Minibinder variants against a clostridial DUF7768 protein

The target was a DUF7768 domain-containing protein from Clostridia, with this sequence: MSKKIAYIIHPFRDDKENNEKNMKFIAGVAVRSGTVPIATALYFPHFLNEEDEAERLEGIDCGLTLMECCDEVWLFGFNISEGMKMELDCAKELKLPVRLYDMHMNRINLRTLKADKRVTPEYRDAIHRLKLVR

The starting minibinder had this sequence: MKGVNVPISLSLEKTVRELVEELGVSEEDAREIVREYRELAKDYPRVKRAIYVHENGILYAFLLVDDGPNESFSIPAKN

Computed backbone of the complex, before any changes:
């Protein structure tokens, strides 16, 4: 049986150093769980300039192409950036299962999500009509 | 990062041995995190495996639910 491939949606630009560190930790845990993590923000900025909007959007578009090869999506945190919204919209179009995590890799309880104080209008809109994994 | 993936059904002693041998943590720290996580696992009947990870002086445990990481617990590594 081949391993599952998970596309990682995680904040990046607002705190590059700490987000990179956390994404590496998450990816390490994913590998040890038997999952192949696709964390494009750990990859494309090495040869695409984040400060050039056209190159940034090209990196996002490449990542969306990779998402077509993934079995599921993992969303981290409650603060949804523009790039993360684009990735979530792609996951919705592809009808991929989406797992919701906090920034510490704890699953978000779907039964209590409606009353969760961490949920913002932006987050609620971003996850609307996604195929959420319980 | 050093990590191990073990079944929850593995005995306490065997799990502790794996953590000491593979993660390089003390037997005391290994026993602490395994006992704490086994109590947590009682609330998650679908959990079959756990991942234990040692990173930057912190020992983590993750319960695997539907082949994905869930619920974490951590302690400082004393050695």
């Amino acid at each position: 049986m081949s391993k599952k491939i998970a596309y990682i949606i995680h904040p990046f630009r607002d705190d590059k150093e700490n987000n990179e560190k956390n994404m590496k930790f998450i990816a390490g845990v994913a590998v040890r769980s038997g999952t192949v993590p696709i964390a494009t923000a750990l990859y494309f900025p090495h040869f695409l300039n984040e400060e050039d909007e056209a190159e940034r959007l090209e990196g996002i578009d490449c990542g969306l192409t990779l998402m077509e090869c993934c079995d599921e999506v993992w969303l981290f945190g409650f603060n949804i950036s523009e790039g993360m919204k684009m990735e979530l919209d792609c996951a919705k179009e592809l009808k991929l299962p989406v797992r919701l995590y906090d920034m510490h890799m704890n699953r978000i309880n779907l039964r209590t999500l409606k009353a969760d104080k961490r949920v913002t209008p932006e987050y609620r809109d971003a996850i609307h009509r996604l195929k959420l994994v319980r | 990062m050093k990590g191990v993936n073990v079944p929850i059904s593995l005995s306490l002693e065997k799990t502790v041995r794996e953590l000491v041998e593979e993660l390089g943590v003390s037997e005391e720290d290994a026993r602490e995190i395994v006992r704490e996580y086994r109590e947590l696992a009682k609330d998650y009947p679908r959990v079959k495996r756990a991942i234990y990870v040692h990173e930057n002086g912190i020992l983590y445990a993750f319960l695997l639910v539907d082949d994905g990481p869930n619920e974490s617990f951590s302690i400082p590594a004393k050695n």

Every structure and binding outcome here was predicted by computer, and none was measured in an experiment.

Let's begin with I51M and D67M in the binder. The takeaway for this pair was that predicted binding deteriorated sharply. I51, on the binder's second strand, had rested against the target's helical residues R32 and S33, while D67, in a loop, had only grazed target S33 and T35. The variant could not be placed on the target with confidence, and neither mutation could be blamed alone. The starting sequence remained the best design so far.

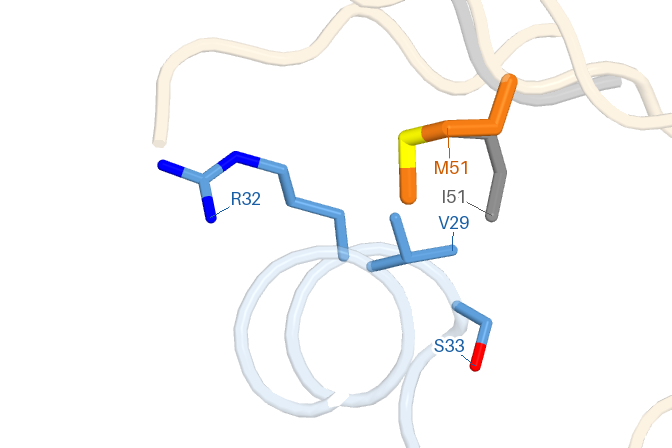
Here is I51M, laid onto the earlier design's pose near target V29, R32 and S33, with the old side chain gray, the new one orange and target residues blue. Here and below, any dashes link polar atoms that lie close in one sampled model; some don't hold up in repeat predictions, and the text doesn't count them.

For the next design, F62W with L64H, the predicted outcome was a loss of affinity. Both positions lay on the binder's third strand, where F62 had nestled against target F25, V29 and M105, and L64 against target S33. No reliable binding arrangement emerged. Tryptophan may have been too bulky, or histidine too polar, and both were dropped.

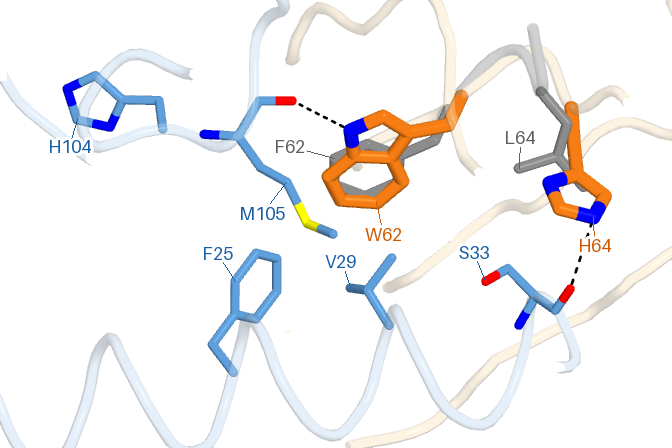
F62W and L64H appear with target F25, V29, S33, H104 and M105.

G68A rendered the binder far less potent at binding the target, according to the prediction. G68, on the fourth strand, had made only glancing contact with target R99 and Y101. Alanine adds just a methyl group, yet the binder's placement became uncertain, leaving no new contacts to explain the loss. Glycine stayed.

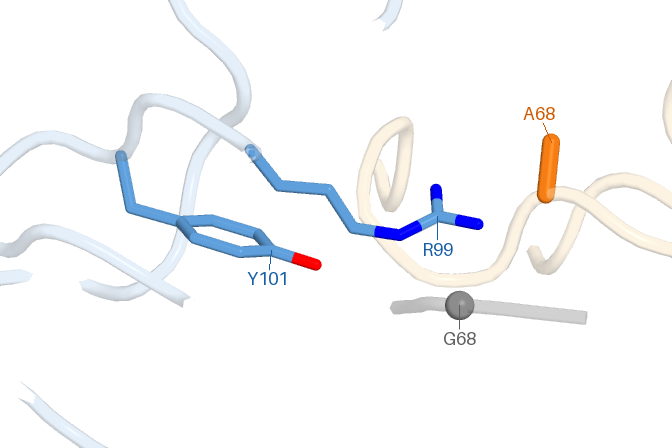
G68A is laid onto the earlier design's pose beside target R99 and Y101.

E71K, farther along the same strand, was expected to improve binding. The glutamate had brushed target N106 and R107, and the lysine brushed M105 and N106. Such light contacts did not explain why reversing the charge helped. The E71K variant became the best design so far.

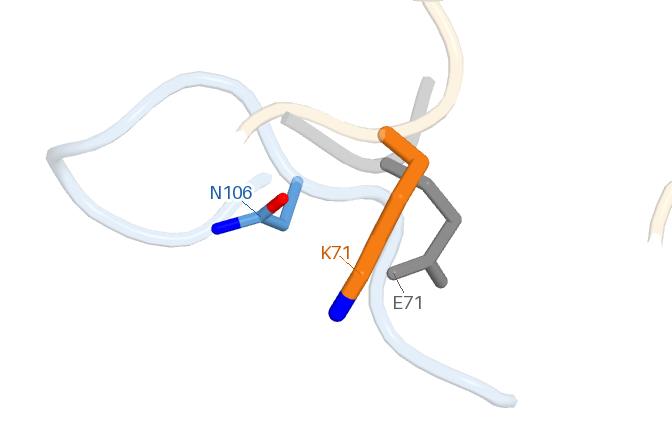
E71K is shown beside target N106.

When I51A and V53I were assessed together on that background, the binder was predicted to fall far short of the best design so far. On the second strand, I51 had leaned on target R32 and S33, and V53 had just reached target F25. One side chain shrank while the other grew, and the resulting complex was too uncertain to tell which mattered. The pair was set aside.

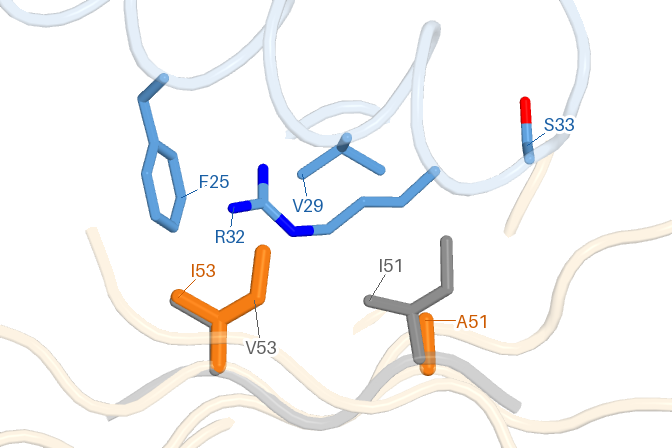
V53I and I51A are laid onto the earlier design's pose with target F25, V29, R32 and S33.

The takeaway for Y60I was that modelled binding deteriorated badly. Y60, on the binder's third strand, had lain against target F25, and with isoleucine there was no dependable placement. Presumably a short, branched side chain could not replace the broad face of an aromatic ring. Tyrosine was retained.

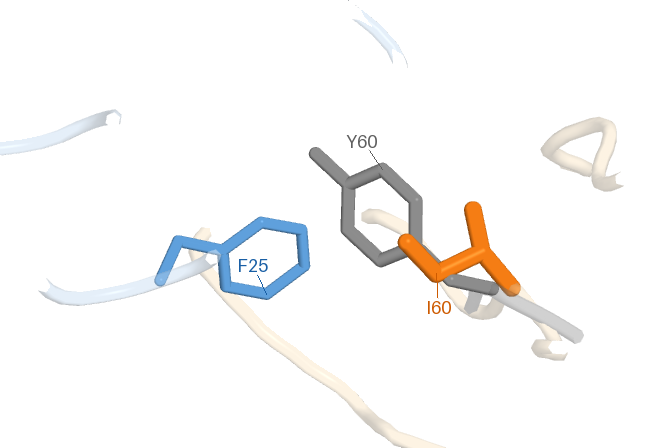
Y60I is superimposed on the earlier design's pose next to target F25.

For Y60M, the predicted outcome was a large loss of affinity. Again, a complex in which tyrosine met target F25 gave way to an uncertain one. Methionine is hydrophobic and more flexible than isoleucine, so the two results suggested that greasiness alone was insufficient and that the ring's shape mattered. The best design so far still carried only E71K.

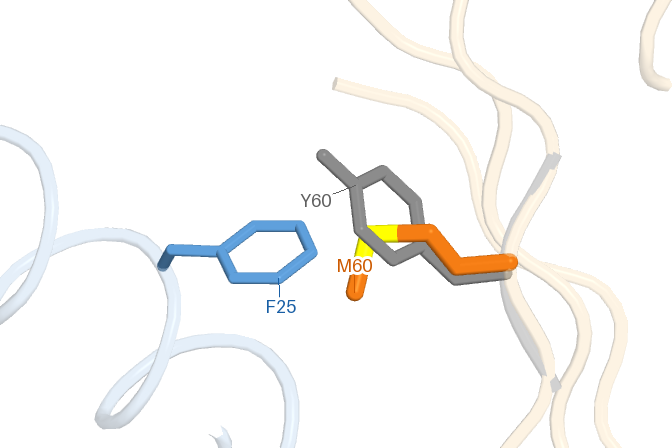
Y60M is laid onto the earlier design's pose, with target F25 drawn.

F62G made the binder much less potent in its predicted binding. The phenylalanine had spanned a hydrophobic patch formed by target F25, V29 and M105, and without it the binder found no convincing position. Glycine probably left a hollow there, and may also have loosened the strand. F62 was kept.

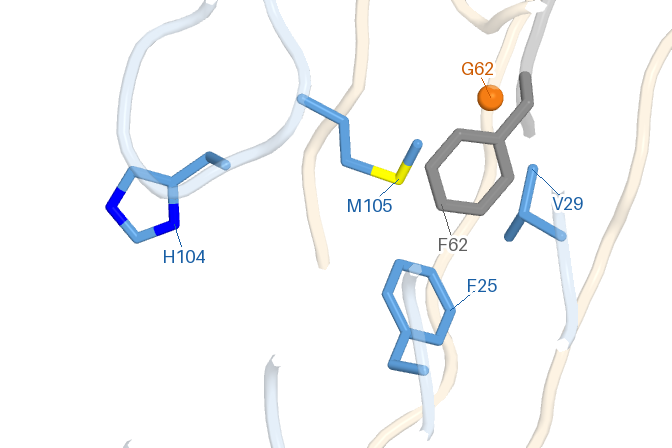
F62G is shown with target F25, V29, H104 and M105.

N70E was expected to improve binding. On the fourth strand, N70 had already sat against target R107 and shared a backbone-to-backbone hydrogen bond with it. Glutamate preserved both interactions and added a salt bridge to the arginine. The backbones of binder D67 and P69 also gained hydrogen bonds to target R99. The benefit probably came from putting a negative charge where the backbone already held it near a positive one. N70E was carried forward with E71K.

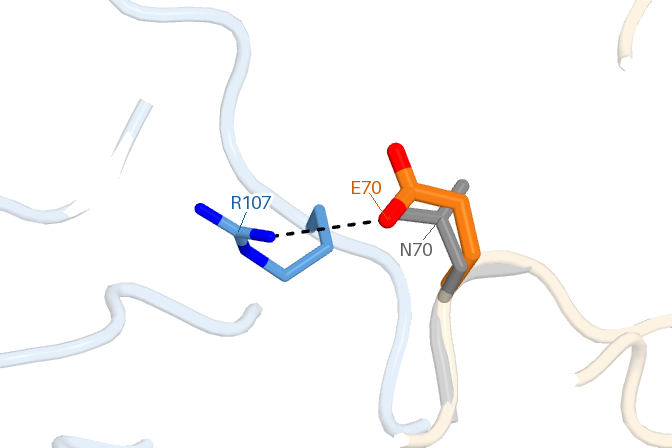
N70E appears beside target R107.

When P69W was assessed, the binder was predicted to underperform the best design so far by a wide margin. The fourth-strand proline had fitted against target S33, W74 and M105, with backbone hydrogen bonds to R99 and Y101. Tryptophan touched target V29, W74, F76, Y101 and M105, kept the Y101 bond and added one to the backbone of M105. But notice what went missing: the S33 contact, the bonds from binder positions 67 and 69 to target R99, and the packing of binder E70 against target R107. The large ring seemed to make its contacts at its neighbors' expense, and proline stayed.

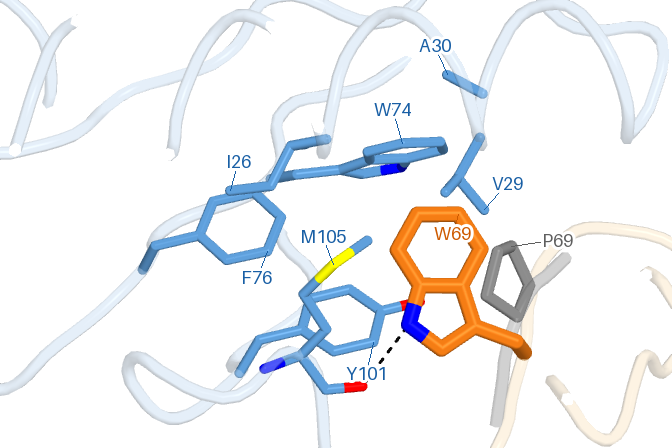
P69W is shown among target I26, V29, A30, W74, F76, Y101 and M105.

The takeaway for G68A, now with N70E and E71K in place, was that predicted binding improved. Where glycine had only skimmed target R99, alanine settled against W74 and R99. Elsewhere, binder I51 traded target S33 for V29, and binder E55 gained contact with target F25 as V53 lost it. Binder D67 gave up its bond to target R99 and came to rest on G34. Remember that this same mutation had fared very poorly in the starting sequence. Perhaps the E70 salt bridge now held the strand where a methyl group could fill a small gap, although E71K could also have contributed. This time, G68A was kept.

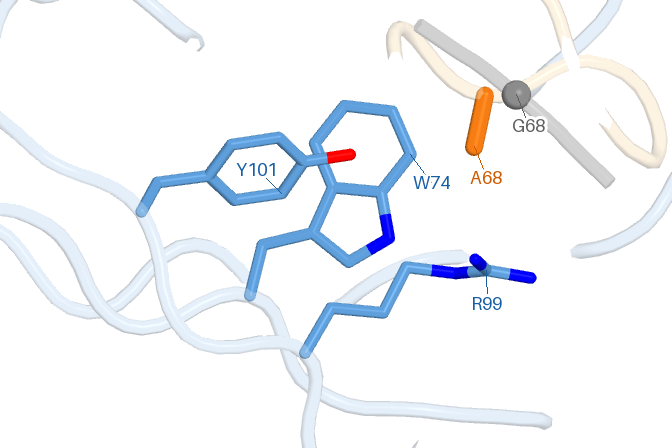
G68A appears with target W74, R99 and Y101.

For M1E, the predicted outcome was a loss of affinity. In the binder's opening loop, methionine had stretched along target F25, G28, V29 and R32. Glutamate kept only the backbone hydrogen bond to R32. Several other contacts rearranged, with binder I51 returning from target V29 to S33 and binder D67 leaving target G34. A charged side chain apparently suited this largely nonpolar helix surface less well, and methionine remained.

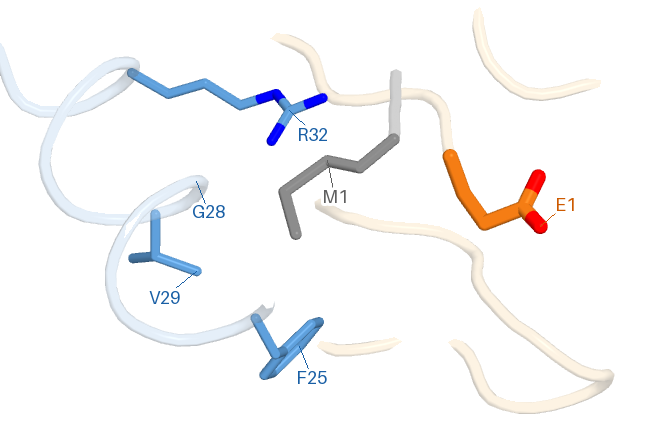
M1E is shown beside target F25, G28, V29 and R32.

Y60K with D67Q rendered the binder far less potent in modelled binding. Lysine still lay against target F25, as tyrosine had. Glutamine kept the aspartate's contact with target G34 and its backbone hydrogen bond to T35, and also reached S33. Binder V53 even regained target F25, and binder E70 added a salt bridge to target R99, so the contacts did not explain the loss. The earlier Y60 variants made the missing ring a suspect, but D67Q was never tried alone. Neither was kept.

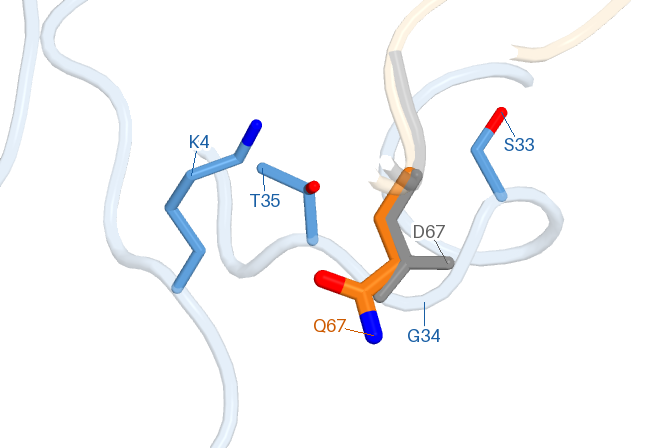
D67Q appears with target K4, S33, G34 and T35.

L64K was expected to weaken binding greatly. Leucine had rested against target S33, whereas lysine made a hydrogen bond to that residue's backbone. The binder shifted, its I51 losing target V29 and its D67 losing target G34. The new bond probably could not repay the cost of bringing a charge into a snug contact. Leucine stayed.

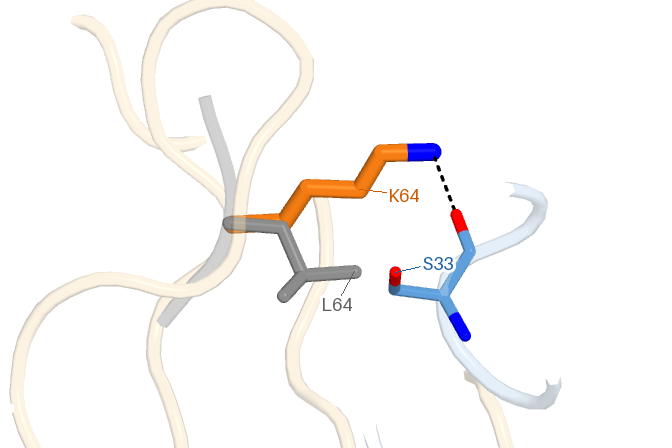
L64K is shown next to target S33.

When I51A and N56E were assessed together, the binder was predicted to outperform the best design so far. N56, in a binder loop, had made no lasting contact, but glutamate formed a salt bridge with target K21. Alanine at 51 kept the isoleucine's contact with target R32 and lost V29, while binder M1 stopped packing against R32. The salt bridge was a plausible source of the gain, though neither mutation was isolated. Both were carried forward.

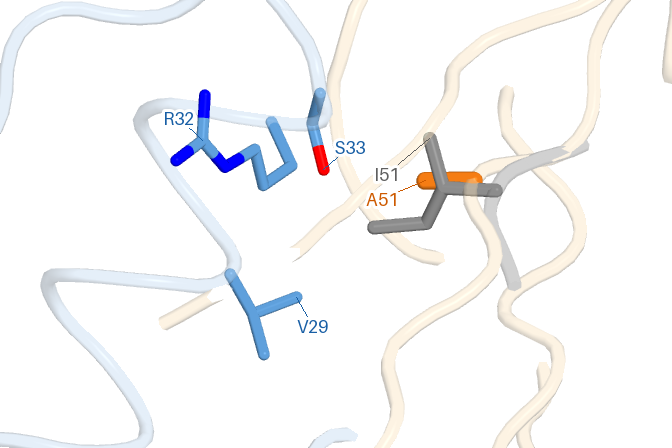
I51A appears with target V29, R32 and S33.

The takeaway for L64R was that computed binding deteriorated steeply. Arginine kept the leucine's contact with target S33 and added a hydrogen bond to its backbone. However, binder N5 and R46 lost their bonds to the backbones of target R32 and R134, respectively, even as R46 escaped the like charge of target R107. As with lysine, a long, positive side chain seemed a poor fit here, and it was discarded.

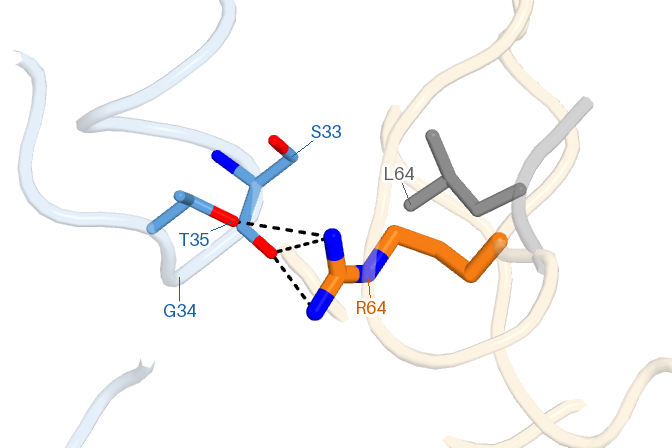
L64R is shown with target S33, G34 and T35.

The best design overall carried I51A, N56E, G68A, N70E and E71K. It was predicted to bind far better than the start, with a confidently modelled interface, and had this sequence: MKGVNVPISLSLEKTVRELVEELGVSEEDAREIVREYRELAKDYPRVKRAAYVHEEGILYAFLLVDDAPEKSFSIPAKN

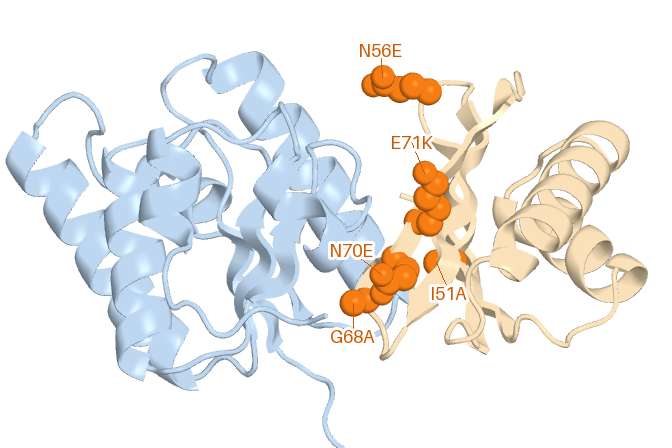
The whole final complex is shown with the target pale blue, the binder pale orange and the side chains that differ from the start as orange spheres.

So what did this target want from a binder? The predictions favored hydrophobic cover for its helical surface from F25 to S33, supplied by binder M1, the rings of Y60 and F62, and L64. They favored compact A68 and P69 against target W74, with the alanine helping only once E70 and K71 were present. They favored glutamate at binder position 70, facing target R107, and probably at 56, facing target K21, while 51 could be as small as alanine in that company. They argued against removing the rings at 60 or 62, putting a bulky side chain at 69, and placing a negative charge at 1 or a positive one at 64.